# Side-chain changes in a minibinder against a bacterial DUF4143 protein

The starting design is a helical minibinder of 91 residues: MDEEFEKAKEIAKKGDPSNEEMAEIARLIVNNPNKPEKKKELLKILVEVAKNDPSFELFRPDLELVERKINEERFKRAAILFALLYMIARQ

It sits against a bacterial DUF4143 domain-containing protein, possibly just one domain of it: MVPLWFWRTVQGTEVDLLVEHGGRLIAIETKFTENPDHSALKGIKALKRFYGEALFEKGYIACRTQSPFPLDKDVEALPVSHIDQYLE

A model of the two together, with the target as the first chain:
Amino acid sequence: MVPLWFWRTVQGTEVDLLVEHGGRLIAIETKFTENPDHSALKGIKALKRFYGEALFEKGYIACRTQSPFPLDKDVEALPVSHIDQYLE
Amino acid sequence: MDEEFEKAKEIAKKGDPSNEEMAEIARLIVNNPNKPEKKKELLKILVEVAKNDPSFELFRPDLELVERKINEERFKRAAILFALLYMIARQ
């Protein structure tokens, strides 16, 4: 597993961390908020459009929430401590 | 001669690395197959600086988790976890 930090488009859209898992991509974005909303999905959506849905596995918004919750079909908001289990 | 690790320690000690600099530090720890003592030292510096930084006041339990990973010699996980925490705390 080799992490790639700061996937960026020329339009200025960013995803903080990409990890390859089983030939597909896991995307991780960071937000200071306890309750990210759908605006937090902008970077991950751009990444999915660029690579295609077949190469995308899952997205995570690492944030200050108390417990994980879904933001989209394949994107979950979760505490930073929960990211550890997905980095194996 | 571990010039990369000495440079990384200097960046860590200044207390205000950019997100890009923090990612480079994480990359050094994750991608180096050896040098457990250098990784441990660097990670301990990062955590100690963060403990004294007001931006991390809300993240004390998270810093304790990073310390646990360091003590367990899980340096890749400690580095990635710390870098993500750093990027959140500085927003």
């Amino acid at each position: 597993m080799v992490p790639l930090w700061f996937w960026r488009t020329v339009q200025g859209t960013e995803v903080d961390l990409l990890v390859e898992h089983g030939g597909r991509l896991i995307a991780i974005e960071t937000k200071f908020t306890e309750n990210p909303d759908h605006s937090a999905l902008k970077g991950i959506k751009a990444l999915k459009r660029f690579y295609g849905e077949a190469l995308f596995e899952k997205g995570y918004i690492a944030c200050r929430t108390q417990s994980p919750f879904p933001l989209d079909k394949d994107v979950e908001a979760l505490p930073v401590s929960h990211i550890d289990q997905y980095l194996e | 001669m571990d010039e990369e690790f000495e440079k990384a320690k200097e960046i860590a000690k200044k207390g205000d690395p950019s997100n890009e600099e923090m990612a480079e530090i994480a990359r050094l720890i994750v991608n180096n197959p050896n040098k457990p003592e250098k990784k441990k030292e660097l990670l301990k510096i990062l955590v100690e600086v963060a403990k004294n930084d007001p931006s991390f006041e809300l993240f004390r339990p998270d810093l304790e988790l990073v310390e646990r990973k360091i003590n367990e010699e899980r340096f890749k996980r400690a580095a990635i976890l710390f870098a993500l925490l750093y990027m959140i705390a500085r927003q």

Two binder helices make most of the contact. On helix 2, E20, A23, A26 and R27 cover target W5 and F6. Helix 5 runs across a largely hydrophobic surface, with L84 against target W5, L17, I28, T30 and I83, and I88 against target T30, F32, A62 and V80. Polar contacts flank this stretch: binder R77 forms salt bridges with target D84 and E88, while the terminal Q91 hydrogen-bonds to target T30 and F32.

All structures and binding outcomes here come from computation, and none has been measured. Each trial alters the binder's best version so far, called the baseline, and is compared with it.

Trial 1. L84F lowers predicted affinity. The phenylalanine meets the same target residues as the leucine: W5, L17, I28, T30 and I83. The contacts alone do not explain the loss, though a rigid ring may fit this hollow less comfortably than a branched aliphatic chain.

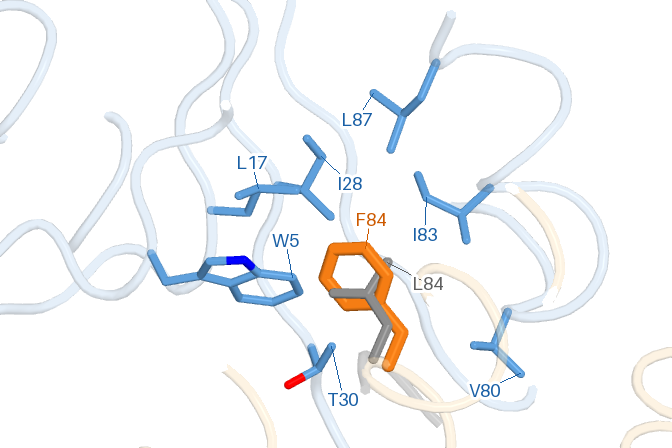
L84F among target W5, L17, I28, T30 and I83, with the old side chain gray, the new one orange and target residues blue. Throughout, dashed lines are the polar contacts of just the one model drawn; the text counts only contacts that most of the models share.

Trial 2. With Q91Y, the modelled interaction gets weaker. Glutamine hydrogen-bonds to the backbone of target T30 and F32 and to the T30 side chain, whereas tyrosine only rests against F32. The ring probably cannot repay the loss of an amide that satisfies those polar groups.

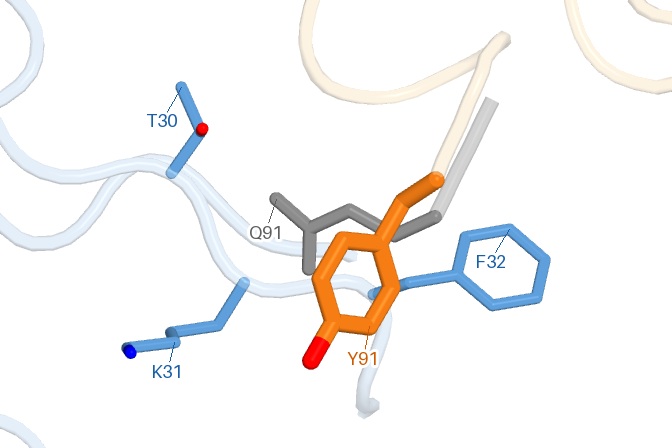
Q91Y beside target T30, K31 and F32.

Trial 3. L85F underperforms in silico. Both side chains merely graze target V80, so the added bulk buys no new packing. Elsewhere, binder V30 loses contact with target P3, but the cause of the decline is unclear.

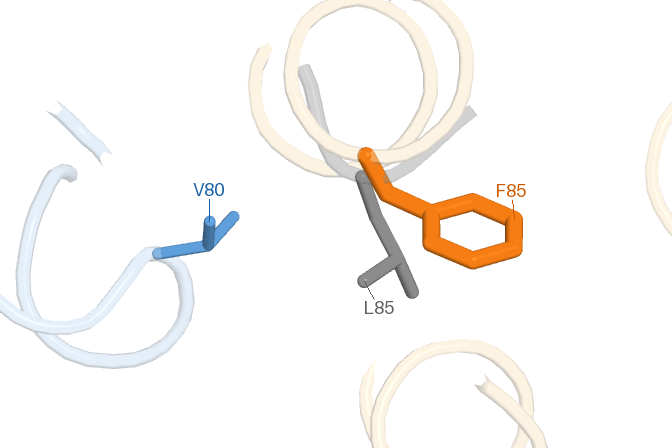
L85F next to target V80.

Trial 4. L58N and A83L together are expected to reduce affinity. Binder N58 settles against target R64, which the leucine only brushed, and position 83 trades target W5 for L17. Meanwhile binder L84 loses its own contact with L17, and binder R77 its salt bridge to target D84. The new leucine may compete with its neighbour, although either change could be responsible.

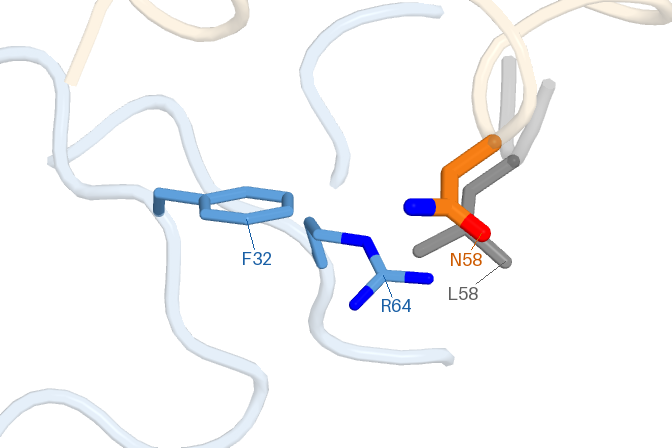
L58N near target F32 and R64.

Trial 5. N31Q raises predicted affinity and enters the baseline. At this helix 2 position, asparagine skims target V2, while the longer glutamine lightly reaches P3 and L4 as well. Binder I80 gains target L4, and binder V30 lets go of P3. Such faint direct contacts suggest that the benefit may lie in how the target's N-terminal segment settles.

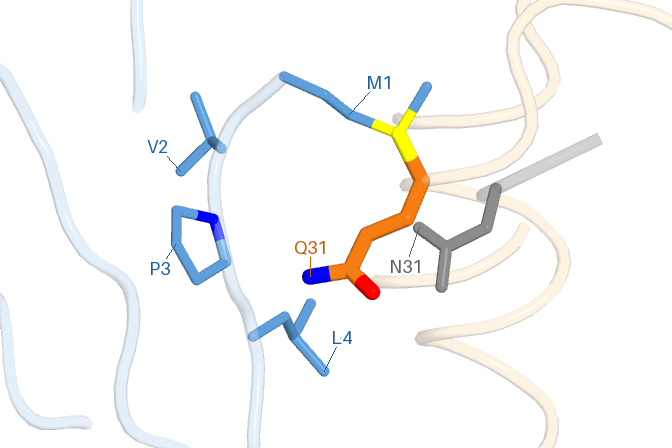
N31Q alongside target M1, V2, P3 and L4.

Trial 6. The combination of R27M, D62S and L81N is predicted to be harmful. Binder M27 keeps the arginine's contact with target L4, and S62 stays marginal to the interface. Binder N81 gives up the leucine's packing against target V80 for a hydrogen bond to the backbone of target S81. Losing hydrophobic cover is a plausible cost, but the three changes cannot be separated.

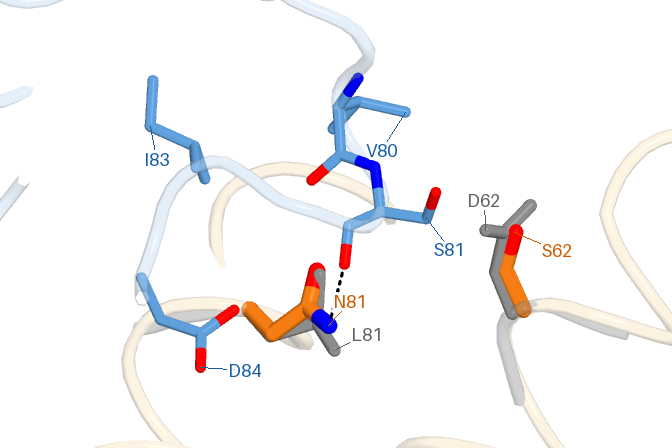
L81N and D62S with target V80, S81, I83 and D84.

Trial 7. I80L, L81F and L85Y jointly strengthen the modelled interaction, and all three are carried forward. Binder L80 keeps target L87 but loses L4, and Y85 stays on target V80. The ring of F81 spreads beyond target V80 onto S81 and D84, while the salt bridge from binder K69 to D84 disappears. Broader coverage at position 81 may be the advantage, though this trial does not isolate it.

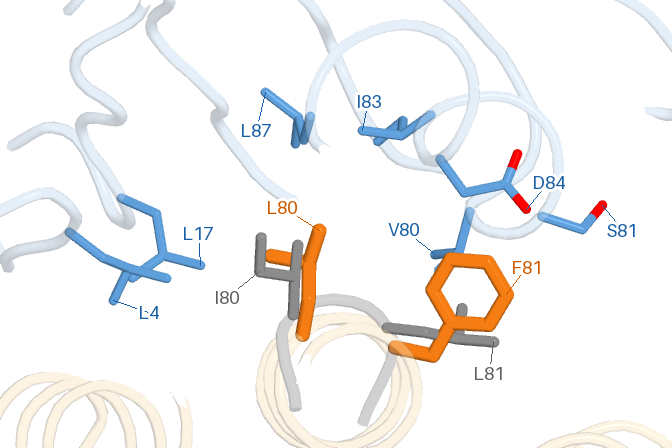
I80L and L81F amid target L4, V80, S81, D84 and L87.

Trial 8. Predicted affinity falls sharply with R77P. The arginine pairs with target D84 and E88 and makes a backbone hydrogen bond to E88, whereas proline holds no lasting contact. Proline also lacks the amide hydrogen that a helix normally uses, so distortion of helix 5 may compound the loss of charge pairing.

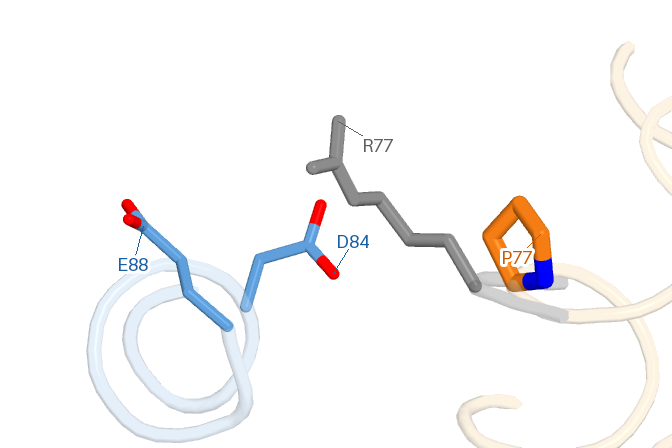
R77P opposite target D84 and E88.

Trial 9. F81S is expected to reduce affinity greatly. In place of a ring lying across target V80, S81 and D84, the serine scarcely reaches D84. Binder L84 also loses target I28 and V80. The salt bridge from binder K69 returns without rescuing the design, which suggests that a large side chain at 81 matters more than that ion pair.

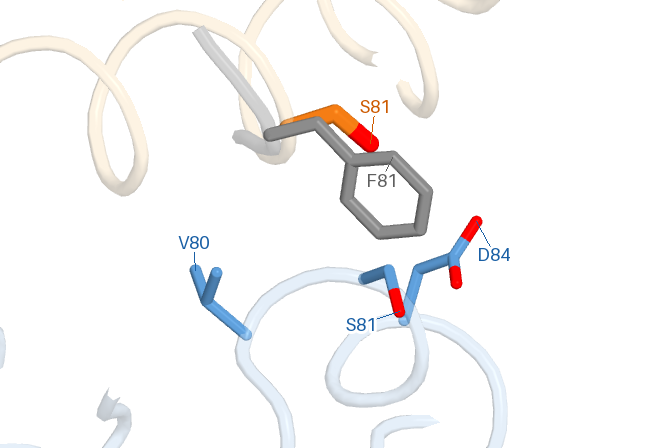
F81S beside target V80, S81 and D84.

Trial 10. Q91M makes the modelled interaction much weaker. Methionine is similar in length to glutamine and lies against target T30, K31 and F32, but the hydrogen bonds are gone. With no other contacts shifting, this points more cleanly than the tyrosine did to a need for the amide.

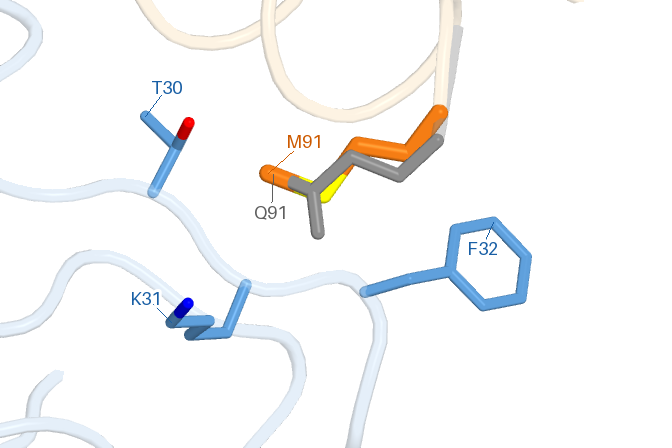
Q91M with target T30, K31 and F32.

Trial 11. L84F, now tried on the newer baseline, underperforms badly in silico. The leucine nestles against target L17, I28 and V80, but the variant cannot be placed reliably on the target, so its contacts are unknown. A second setback with phenylalanine is consistent with limited room at this site.

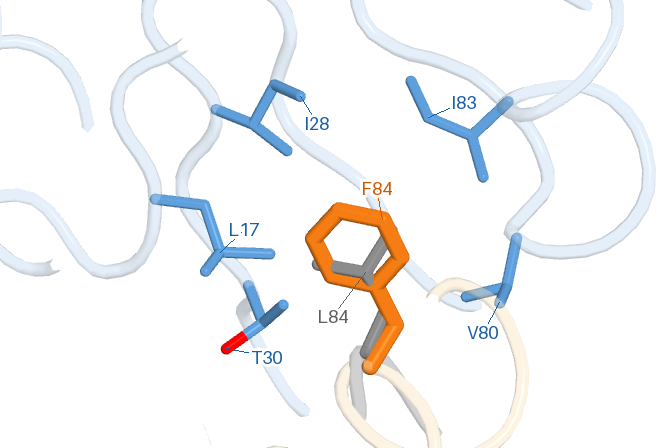
L84F near target L17, I28, T30, V80 and I83.

Trial 12. I88M is expected to enhance affinity and joins the baseline. Methionine touches the same target residues as isoleucine: T30, F32, A62, C63 and R64. Nearby, target R64 gains a backbone hydrogen bond from binder L58 and a salt bridge with binder D62. Perhaps the flexible, unbranched side chain lets the neighbouring loop and helix 4 seat more closely.

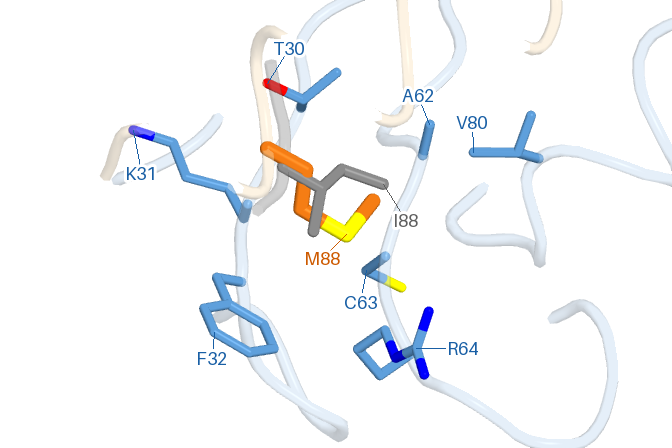
I88M among target T30, F32, A62, C63 and R64.

Trial 13. Pairing F59Q with R77F causes a large drop in predicted affinity. Binder Q59 retains target F32 but loses the phenylalanine's contact with R64. Binder F77 still lies against target D84 and E88 but cannot pair with their charges. Binder K69 and R74 take over those salt bridges, apparently without making up for the combined losses.

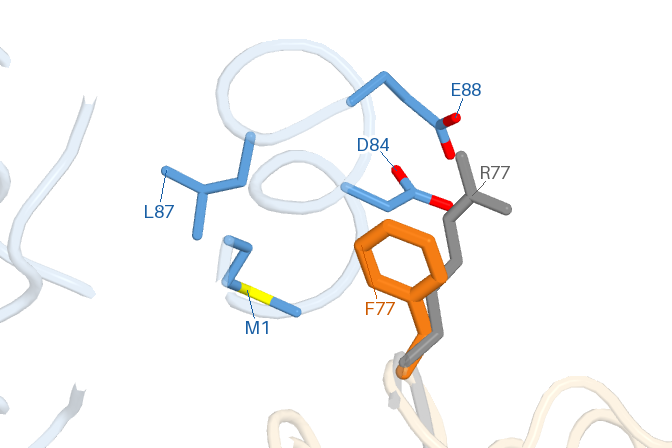
R77F with target M1, D84, L87 and E88.

Trial 14. D62E with M87R is predicted to be very harmful. In the baseline, binder D62 pairs with target R64, and M87 rests on target D16 and L17. The variant yields no trustworthy arrangement of the complex, so any explanation is tentative. The longer acid might misalign the salt bridge, or arginine might sit poorly by hydrophobic L17 despite the adjacent aspartate.

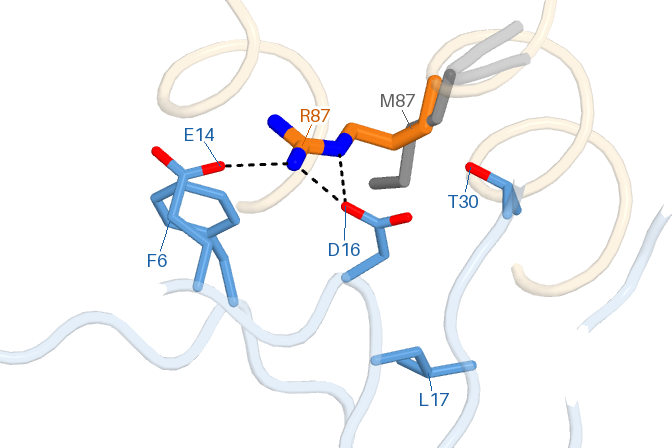
M87R near target F6, E14, D16, L17 and T30.

Trial 15. With D62H alone, the modelled interaction gets far weaker. Histidine finds no stable partner, and the salt bridge to target R64 vanishes along with the hydrogen bond from binder L58 to that residue. Binder L65 also leaves target S81. The aspartate's negative charge seems to secure this whole edge of the interface.

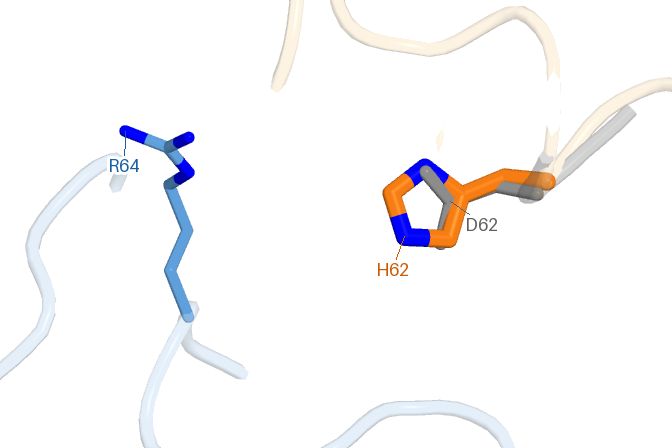
D62H next to target R64.

Trial 16. A design carrying D62Y and R77H underperforms by a wide margin in silico. Binder Y62 touches target V80 instead of pairing with R64, while H77 contacts target D84 but bridges to neither it nor E88. Both changes remove complementary charges, a likely cost, although their separate shares are unknown.

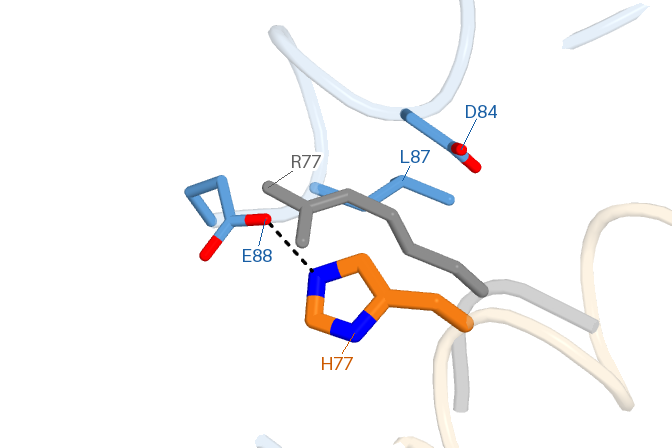
R77H beside target D84, L87 and E88.

Trial 17. Predicted affinity rises with K69V and F81W, and both are kept. Neither lysine nor valine at binder position 69 engages the target steadily. Tryptophan preserves packing against target V80 and S81 and adds hydrogen bonding to the backbone of target V80 and I83, which phenylalanine has no ring NH to offer. Binder R77 exchanges its salt bridge with target D84 for a hydrogen bond to that residue's backbone. The indole is a plausible source of the gain, but an indirect contribution from V69 cannot be excluded.

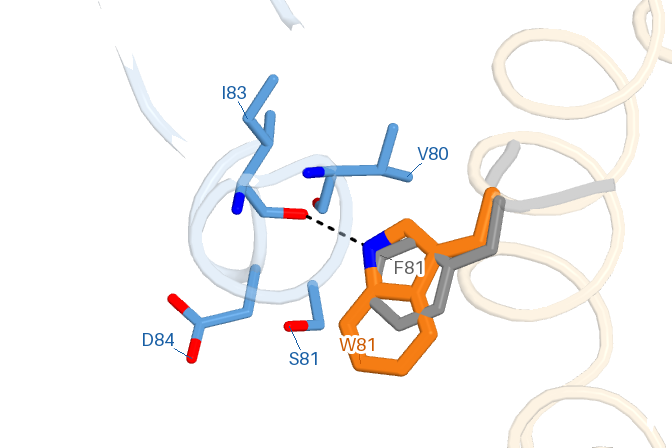
F81W against target V80, S81, I83 and D84.

The best design of the run carries N31Q, K69V, I80L, L81W, L85Y and I88M. Its interface is confidently modelled, and its predicted binding is far stronger than that of the starting design.

Final sequence: MDEEFEKAKEIAKKGDPSNEEMAEIARLIVQNPNKPEKKKELLKILVEVAKNDPSFELFRPDLELVERVINEERFKRAALWFALYYMMARQ

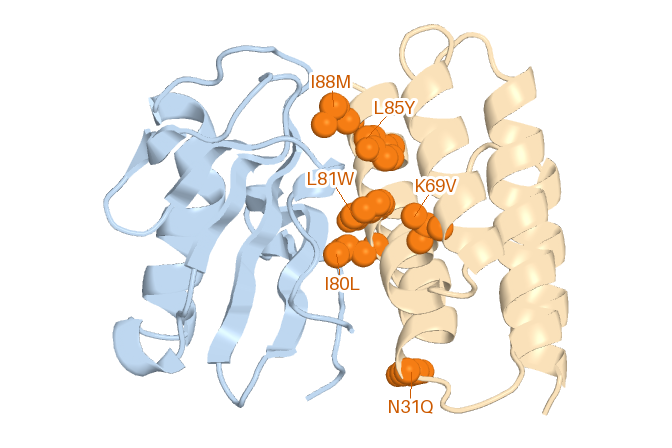
The whole final complex, with the target pale blue, the binder pale orange and the side chains that differ from the start as orange spheres.

Against this target, the predictions favor a hydrophobic face on helix 5 with side chains matched to each site. Binder position 84 prefers leucine to phenylalanine against target L17, I28, T30 and V80. Position 88 prefers methionine to isoleucine by target F32, A62 and R64. Position 81 suits a large aromatic over target V80 and S81, with tryptophan also able to hydrogen-bond to the backbone. Binder helix 2 extends the interface across target L4, W5 and F6.

Around that core, the predictions favor specific polar partners: glutamine at 91 for the backbone of target T30 and F32, aspartate at 62 for target R64, and arginine at 77 near target D84, although its salt bridges are absent from the final model. They argue against proline at 77, a small polar residue at 81, a phenyl ring at 84, and giving up the amide at 91 or the charge at 62 for packing alone.